Fitting a helical minibinder to a MarR family regulator

A surface that mixes greasy side chains, exposed backbone and charged groups poses a chemical problem: a binder has to cover the nonpolar parts without stranding polar atoms away from water. The target here, a MarR family DNA-binding transcriptional regulator from Eubacteriales, presented such a surface, built mostly from helices.

Target sequence: MEQDQNPEFQQSWSKDSERVVSLFKAIHKVYRDQIYKKSRQYGFTGPQIGLIMGLHKNPFSTLNELSECLGLSKSTVSGIVDRLVCQGVVIREIPESNRRIVRLSLSPEWQKNNAINELMNKYIYDTLKNASEEEMEKIISGLEILYSLISKGES

The starting design was a 67-residue minibinder that faced the target with its first and third helices.

Starting sequence: SDGIFAFQTLLIVEIGADLAKKYPKARELLERYYKIKEKYEKTGGSKKELEFAVEALYYRTFFLLDQ

All structures and binding effects described here were inferred by computation, not observed in experiments. A script chose the substitutions, which always refer to binder positions, and each candidate was built on and compared with the template, the best design up to that point.

Edited by E14Q, the binder was predicted to hold the target about as strongly as before. The glutamate, in the first helix, had rested against target K25, while the neutral glutamine only grazed target V21 and K25. A few contacts shifted along the third helix as well. The negative charge appeared dispensable, and the starting design remained the template.

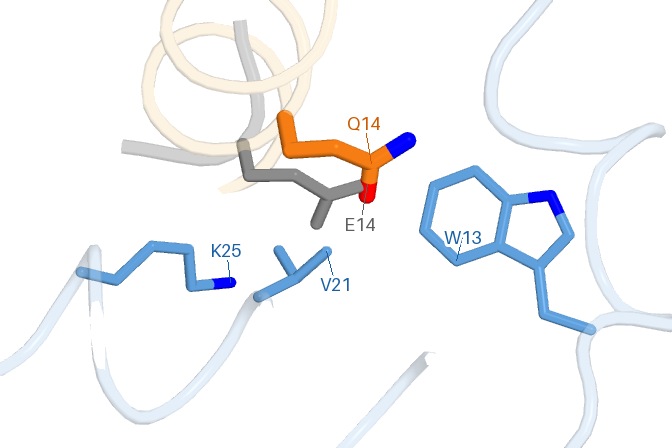
E14Q is shown near target W13, V21 and K25, with the old side chain in gray, the new one in orange and target residues in blue. Dashes in these pictures mark polar contacts in a single prediction; a bond that most other predictions lack is treated as absent in the text.

When A56L was introduced, the modelled complex was far weaker. Binder A56, in the third helix, had formed a backbone-to-backbone hydrogen bond with target C69. The candidate could not be placed reliably on the target, but such a close approach of main chains plausibly left no room for leucine. Alanine stayed.

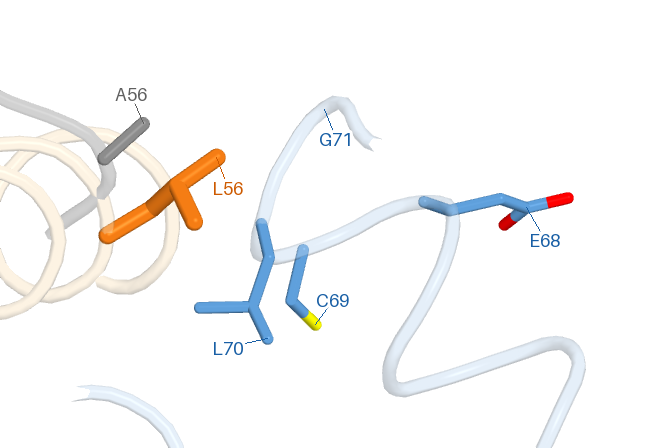
A56L is shown with target E68, C69, L70 and G71.

The predicted effect of F63K on affinity was detrimental. The third-helix phenylalanine had lain against target G46, P47 and L72, and no dependable arrangement emerged with lysine. That largely nonpolar patch probably offered a charged group little in return for shedding its water, and the substitution was dropped.

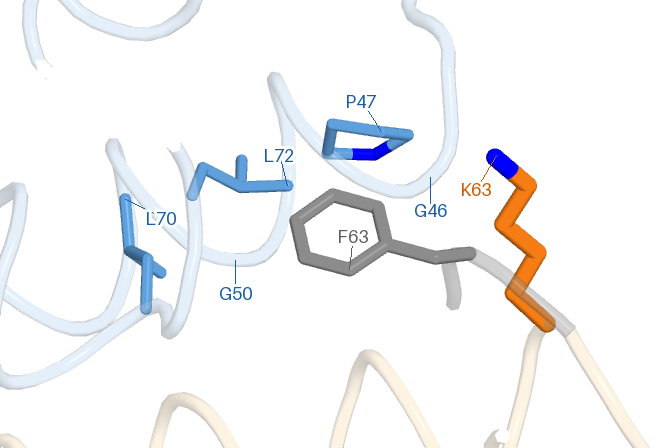
F63K is shown with target G46, P47, G50, L70 and L72.

The Y59V change seemed to hurt computed binding and was not kept. In the middle of the third helix, tyrosine had covered target M53, G54 and L70 and hydrogen-bonded to the backbone of M53. The new binding geometry was uncertain, though a short, branched valine was unlikely to span the same surface.

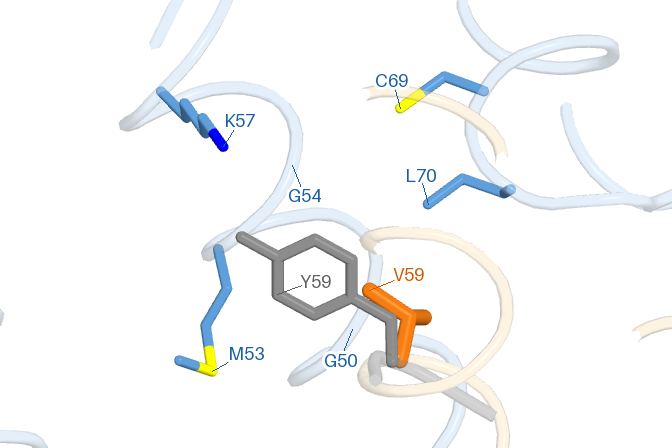
Y59V is shown with target G50, M53, G54, K57, C69 and L70.

Carrying R60E, the binder was expected to bind more weakly than the template. This third-helix arginine had only brushed target L72, and the candidate gave no trustworthy complex, so the contacts did not explain the cost of reversing the charge. Arginine was retained.

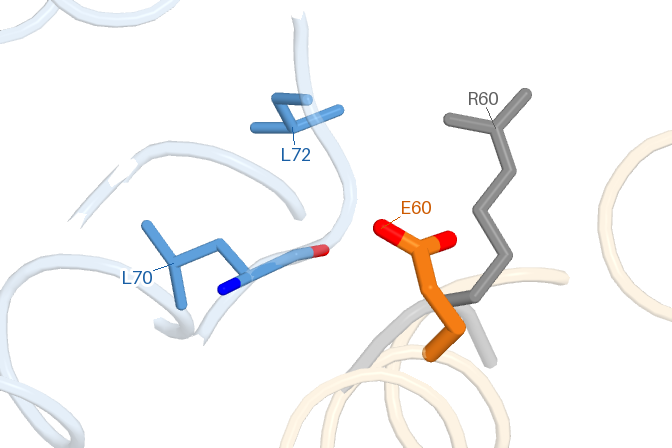
R60E is shown beside target L70 and L72.

Next came F62R, which tended to worsen predicted binding. The phenylalanine had reached from the third helix to nestle among target R32, I35, Y36, I49 and M53. Arginine left the binder's placement unresolved, perhaps because it brought a positive charge into a mostly hydrophobic pocket bordered by another arginine. The template was unchanged.

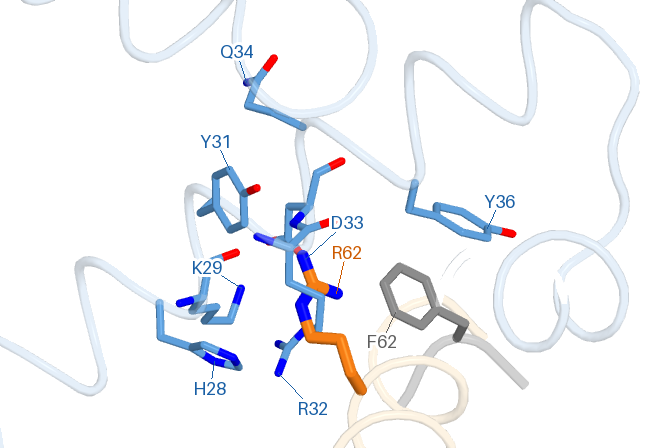
F62R, laid onto the earlier design's pose, is shown with target residues including H28, K29, R32 and Y36.

With D2L, the binder was computed to bind about as well as the template. At the start of the first helix, a hydrogen bond from the binder's backbone to target E154 gave way to glancing contacts with target I150, G153 and E154, while other contacts were traded elsewhere. This end of the helix appeared tolerant, but leucine was not adopted.

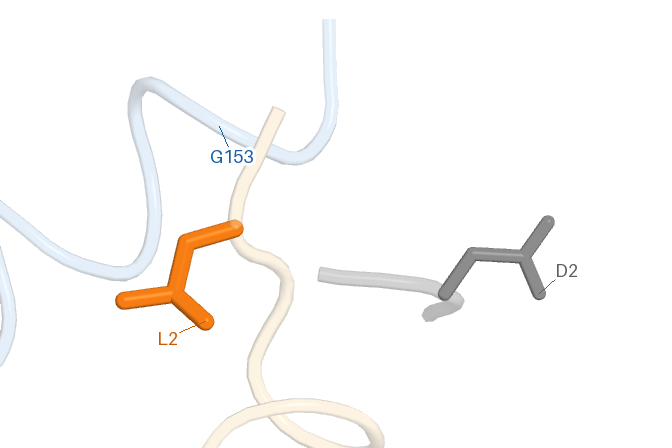
D2L is shown near target G153, with the old binder laid onto the new pose.

When F52Y was introduced, the predicted complex was tighter. Both rings, at this third-helix position, leaned on target E65, E68 and C69, so no new contact accounted for the gain. A hydroxyl may simply have suited the polar surroundings of the glutamates better than a bare ring edge did. This candidate became the template.

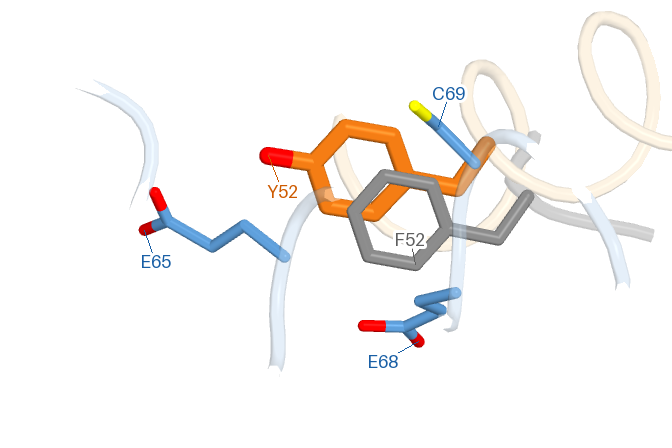
F52Y is shown with target E65, E68 and C69.

The computed effect of E14Q/T61Q on affinity was strongly beneficial. Binder E14 had touched target V21 in this template, whereas Q14 lay against target K25. In the third helix, T61 had scarcely reached target R32, but the longer glutamine pressed against target H28 and R32 and hydrogen-bonded to both. The backbone of binder L65 also gained a hydrogen bond to target Y36.

An amide can both donate and accept hydrogen bonds, which suits neighbouring histidine and arginine side chains. Since E14Q alone had made little difference on the earlier template, T61Q was the likelier source of the gain, although it was never tested by itself. Both substitutions were carried forward.

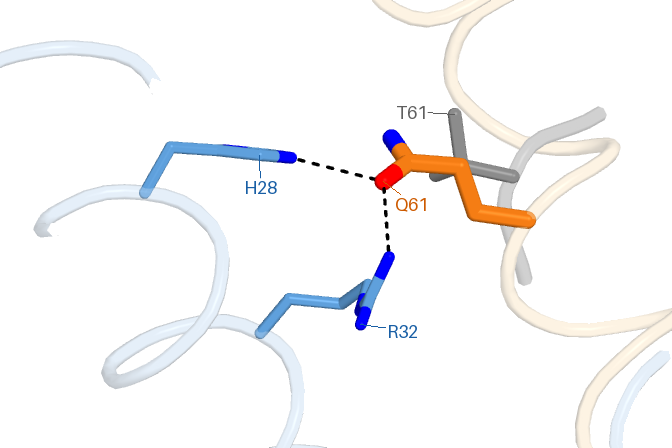
T61Q is shown with target H28 and R32.

The F63Y change seemed to help modelled binding. Tyrosine preserved the ring's contacts with target G46, P47 and L72 and added a hydrogen bond to the backbone of target L70. Elsewhere, binder I15 picked up target K29, and binder F62 lost touch with target G46. Unlike the earlier lysine, tyrosine supplied a polar group while keeping the aromatic surface, which probably explained their different fates. It joined the template.

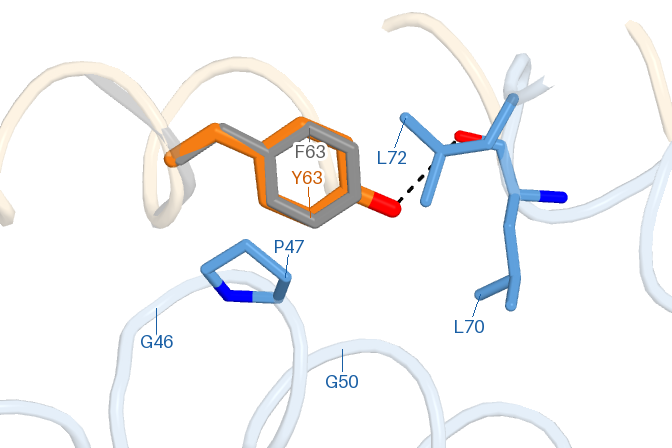
F63Y is shown with target G46, P47, G50, L70 and L72.

Carrying D18Q/E55V, the candidate was predicted to be a far weaker binder than the template. Binder D18, in the first helix, had formed a salt bridge with target K25. Binder E55, in the third, had formed another with target K57, besides hydrogen-bonding to target N58 and touching C69. Neither replacement could pair charges with a lysine, but without a reliable structure or separate tests, the loss could not be assigned to either. Both were discarded.

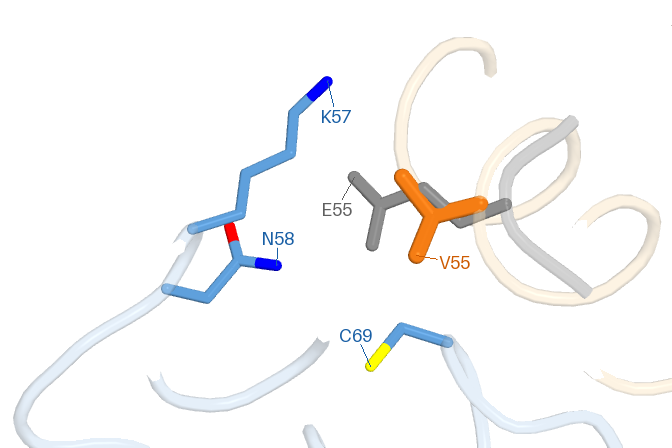
E55V, laid onto the earlier design's pose, is shown with target K57, N58 and C69.

Next came L65H, which sharply worsened predicted binding and was rejected. Near the end of the third helix, leucine had lain against target R32 and Y36, with its backbone hydrogen-bonded to Y36. Histidine kept only the packing against Y36, and the backbone of binder D66 also lost its bond to that tyrosine. The flatter, more polar ring may have unsettled the seating of this helix end.

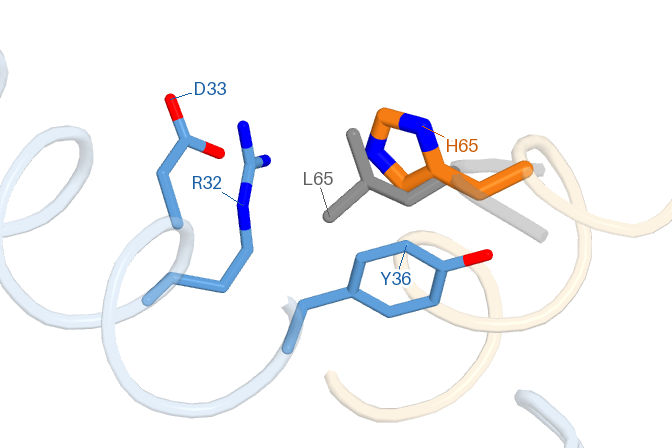
L65H is shown with target R32, D33 and Y36.

Edited by D66N, the binder was expected to hold the target much less strongly. Aspartate, at the tip of the third helix, had touched target T45 and hydrogen-bonded to target Y36 and the backbone of G46. Asparagine merely rested on target P47, and some packing elsewhere disappeared. The side chains are nearly the same size, so the likely cause was replacing a charged hydrogen-bond acceptor with a neutral amide. Aspartate stayed.

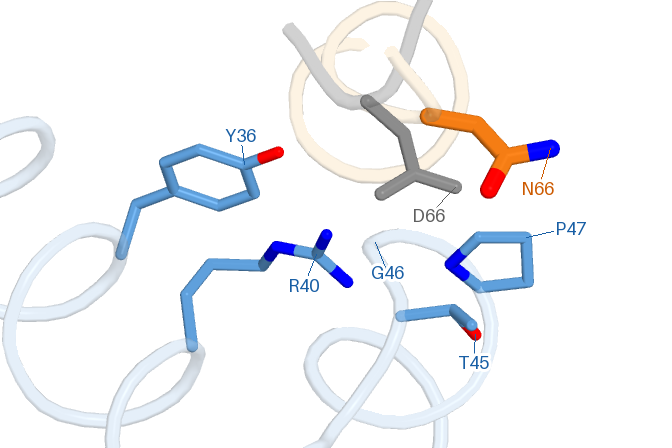
D66N is shown with target Y36, R40, T45, G46 and P47.

When Y59G was introduced, the computed complex was far weaker. In this template the tyrosine had spread across target G50, M53, G54, C69 and L70. Glycine made no lasting contact, and binder Y63 lost its bond to the backbone of target L70. As with valine, the missing ring probably left a gap, and glycine may also have loosened the helix. Tyrosine was kept.

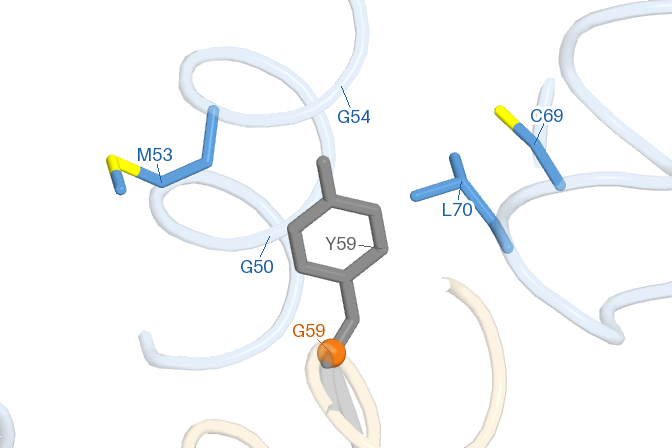
Y59G is shown with target G50, M53, G54, C69 and L70.

The expected effect of D66L on affinity was severely detrimental, and the template stood. No convincing complex was obtained, and a leucine side chain could not reproduce the aspartate's hydrogen bonds to target Y36 and G46. Together with the asparagine result, this suggested that the site called for a carboxylate.

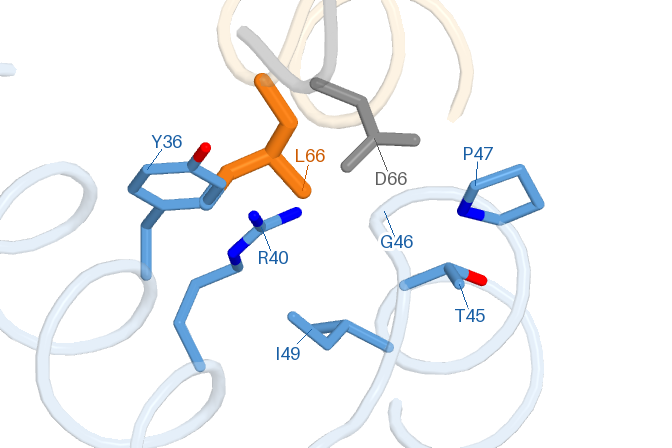
D66L is shown with target Y36, R40, T45, G46, P47 and I49.

The E55Q change seemed to do little to predicted binding and was not carried forward. Glutamine gave up the salt bridge to target K57 but still lay against K57 and C69 and hydrogen-bonded to target N58. Losing this charge was therefore unlikely, by itself, to explain the D18Q/E55V result.

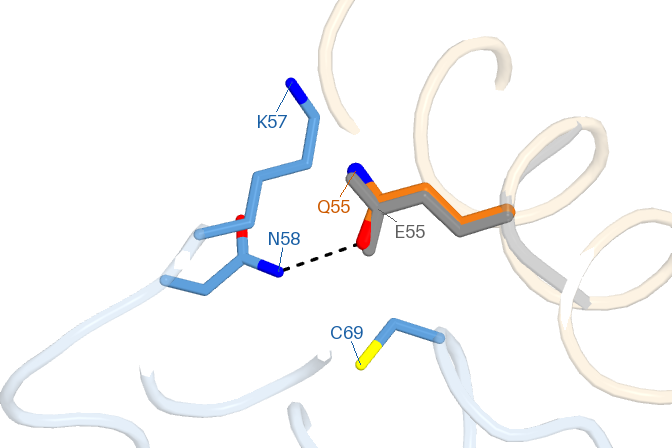
E55Q is shown with target K57, N58 and C69.

Carrying L11M, the binder was modelled as binding much like the template. Leucine, in the first helix, had contacted target F24 and K25, and methionine extended that reach to target V21. The extra contact may have been offset by the cost of ordering a more flexible side chain. Leucine remained.

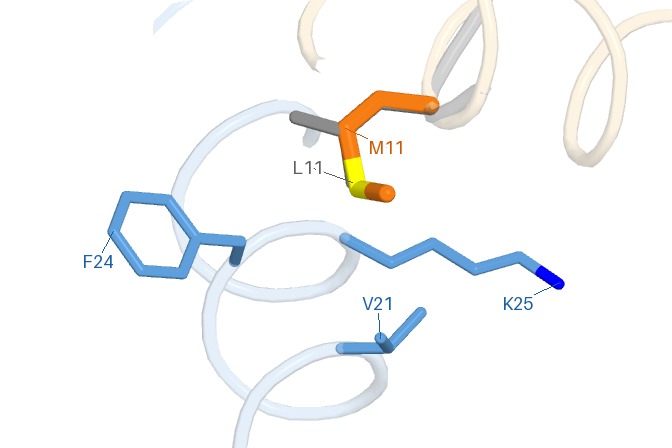
L11M is shown with target V21, F24 and K25.

The best design overall carried E14Q/F52Y/T61Q/F63Y. It was predicted to bind far better than the starting design, and its interface was modelled with confidence.

Final sequence: SDGIFAFQTLLIVQIGADLAKKYPKARELLERYYKIKEKYEKTGGSKKELEYAVEALYYRQFYLLDQ

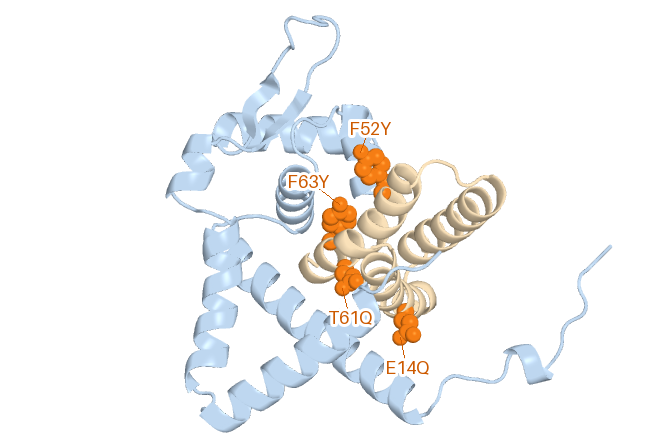
The final complex is shown with the target in pale blue, the binder in pale orange and the side chains changed by E14Q/F52Y/T61Q/F63Y as orange spheres.

For this target, the predictions favored an aromatic core on the binder's third helix: Y59 over target M53 and G54, F62 among target I35, Y36 and I49, and Y63 against target P47, with a hydrogen bond to the target backbone. Around that core, they favored a small residue at binder position 56, leucine at 65, arginine over glutamate at 60, and tyrosine over phenylalanine at 52. The preferred polar groups were a carboxylate at 66 for target Y36 and G46 and, probably, a long amide at 61 for target H28 and R32.

Binder positions 2, 11 and 14 tolerated the substitutions tried, and 55 accepted glutamine. The predictions argued against putting charge in the aromatic core, shrinking residue 59, crowding 56 with leucine, placing histidine at 65, neutralizing 66, or combining D18Q with E55V.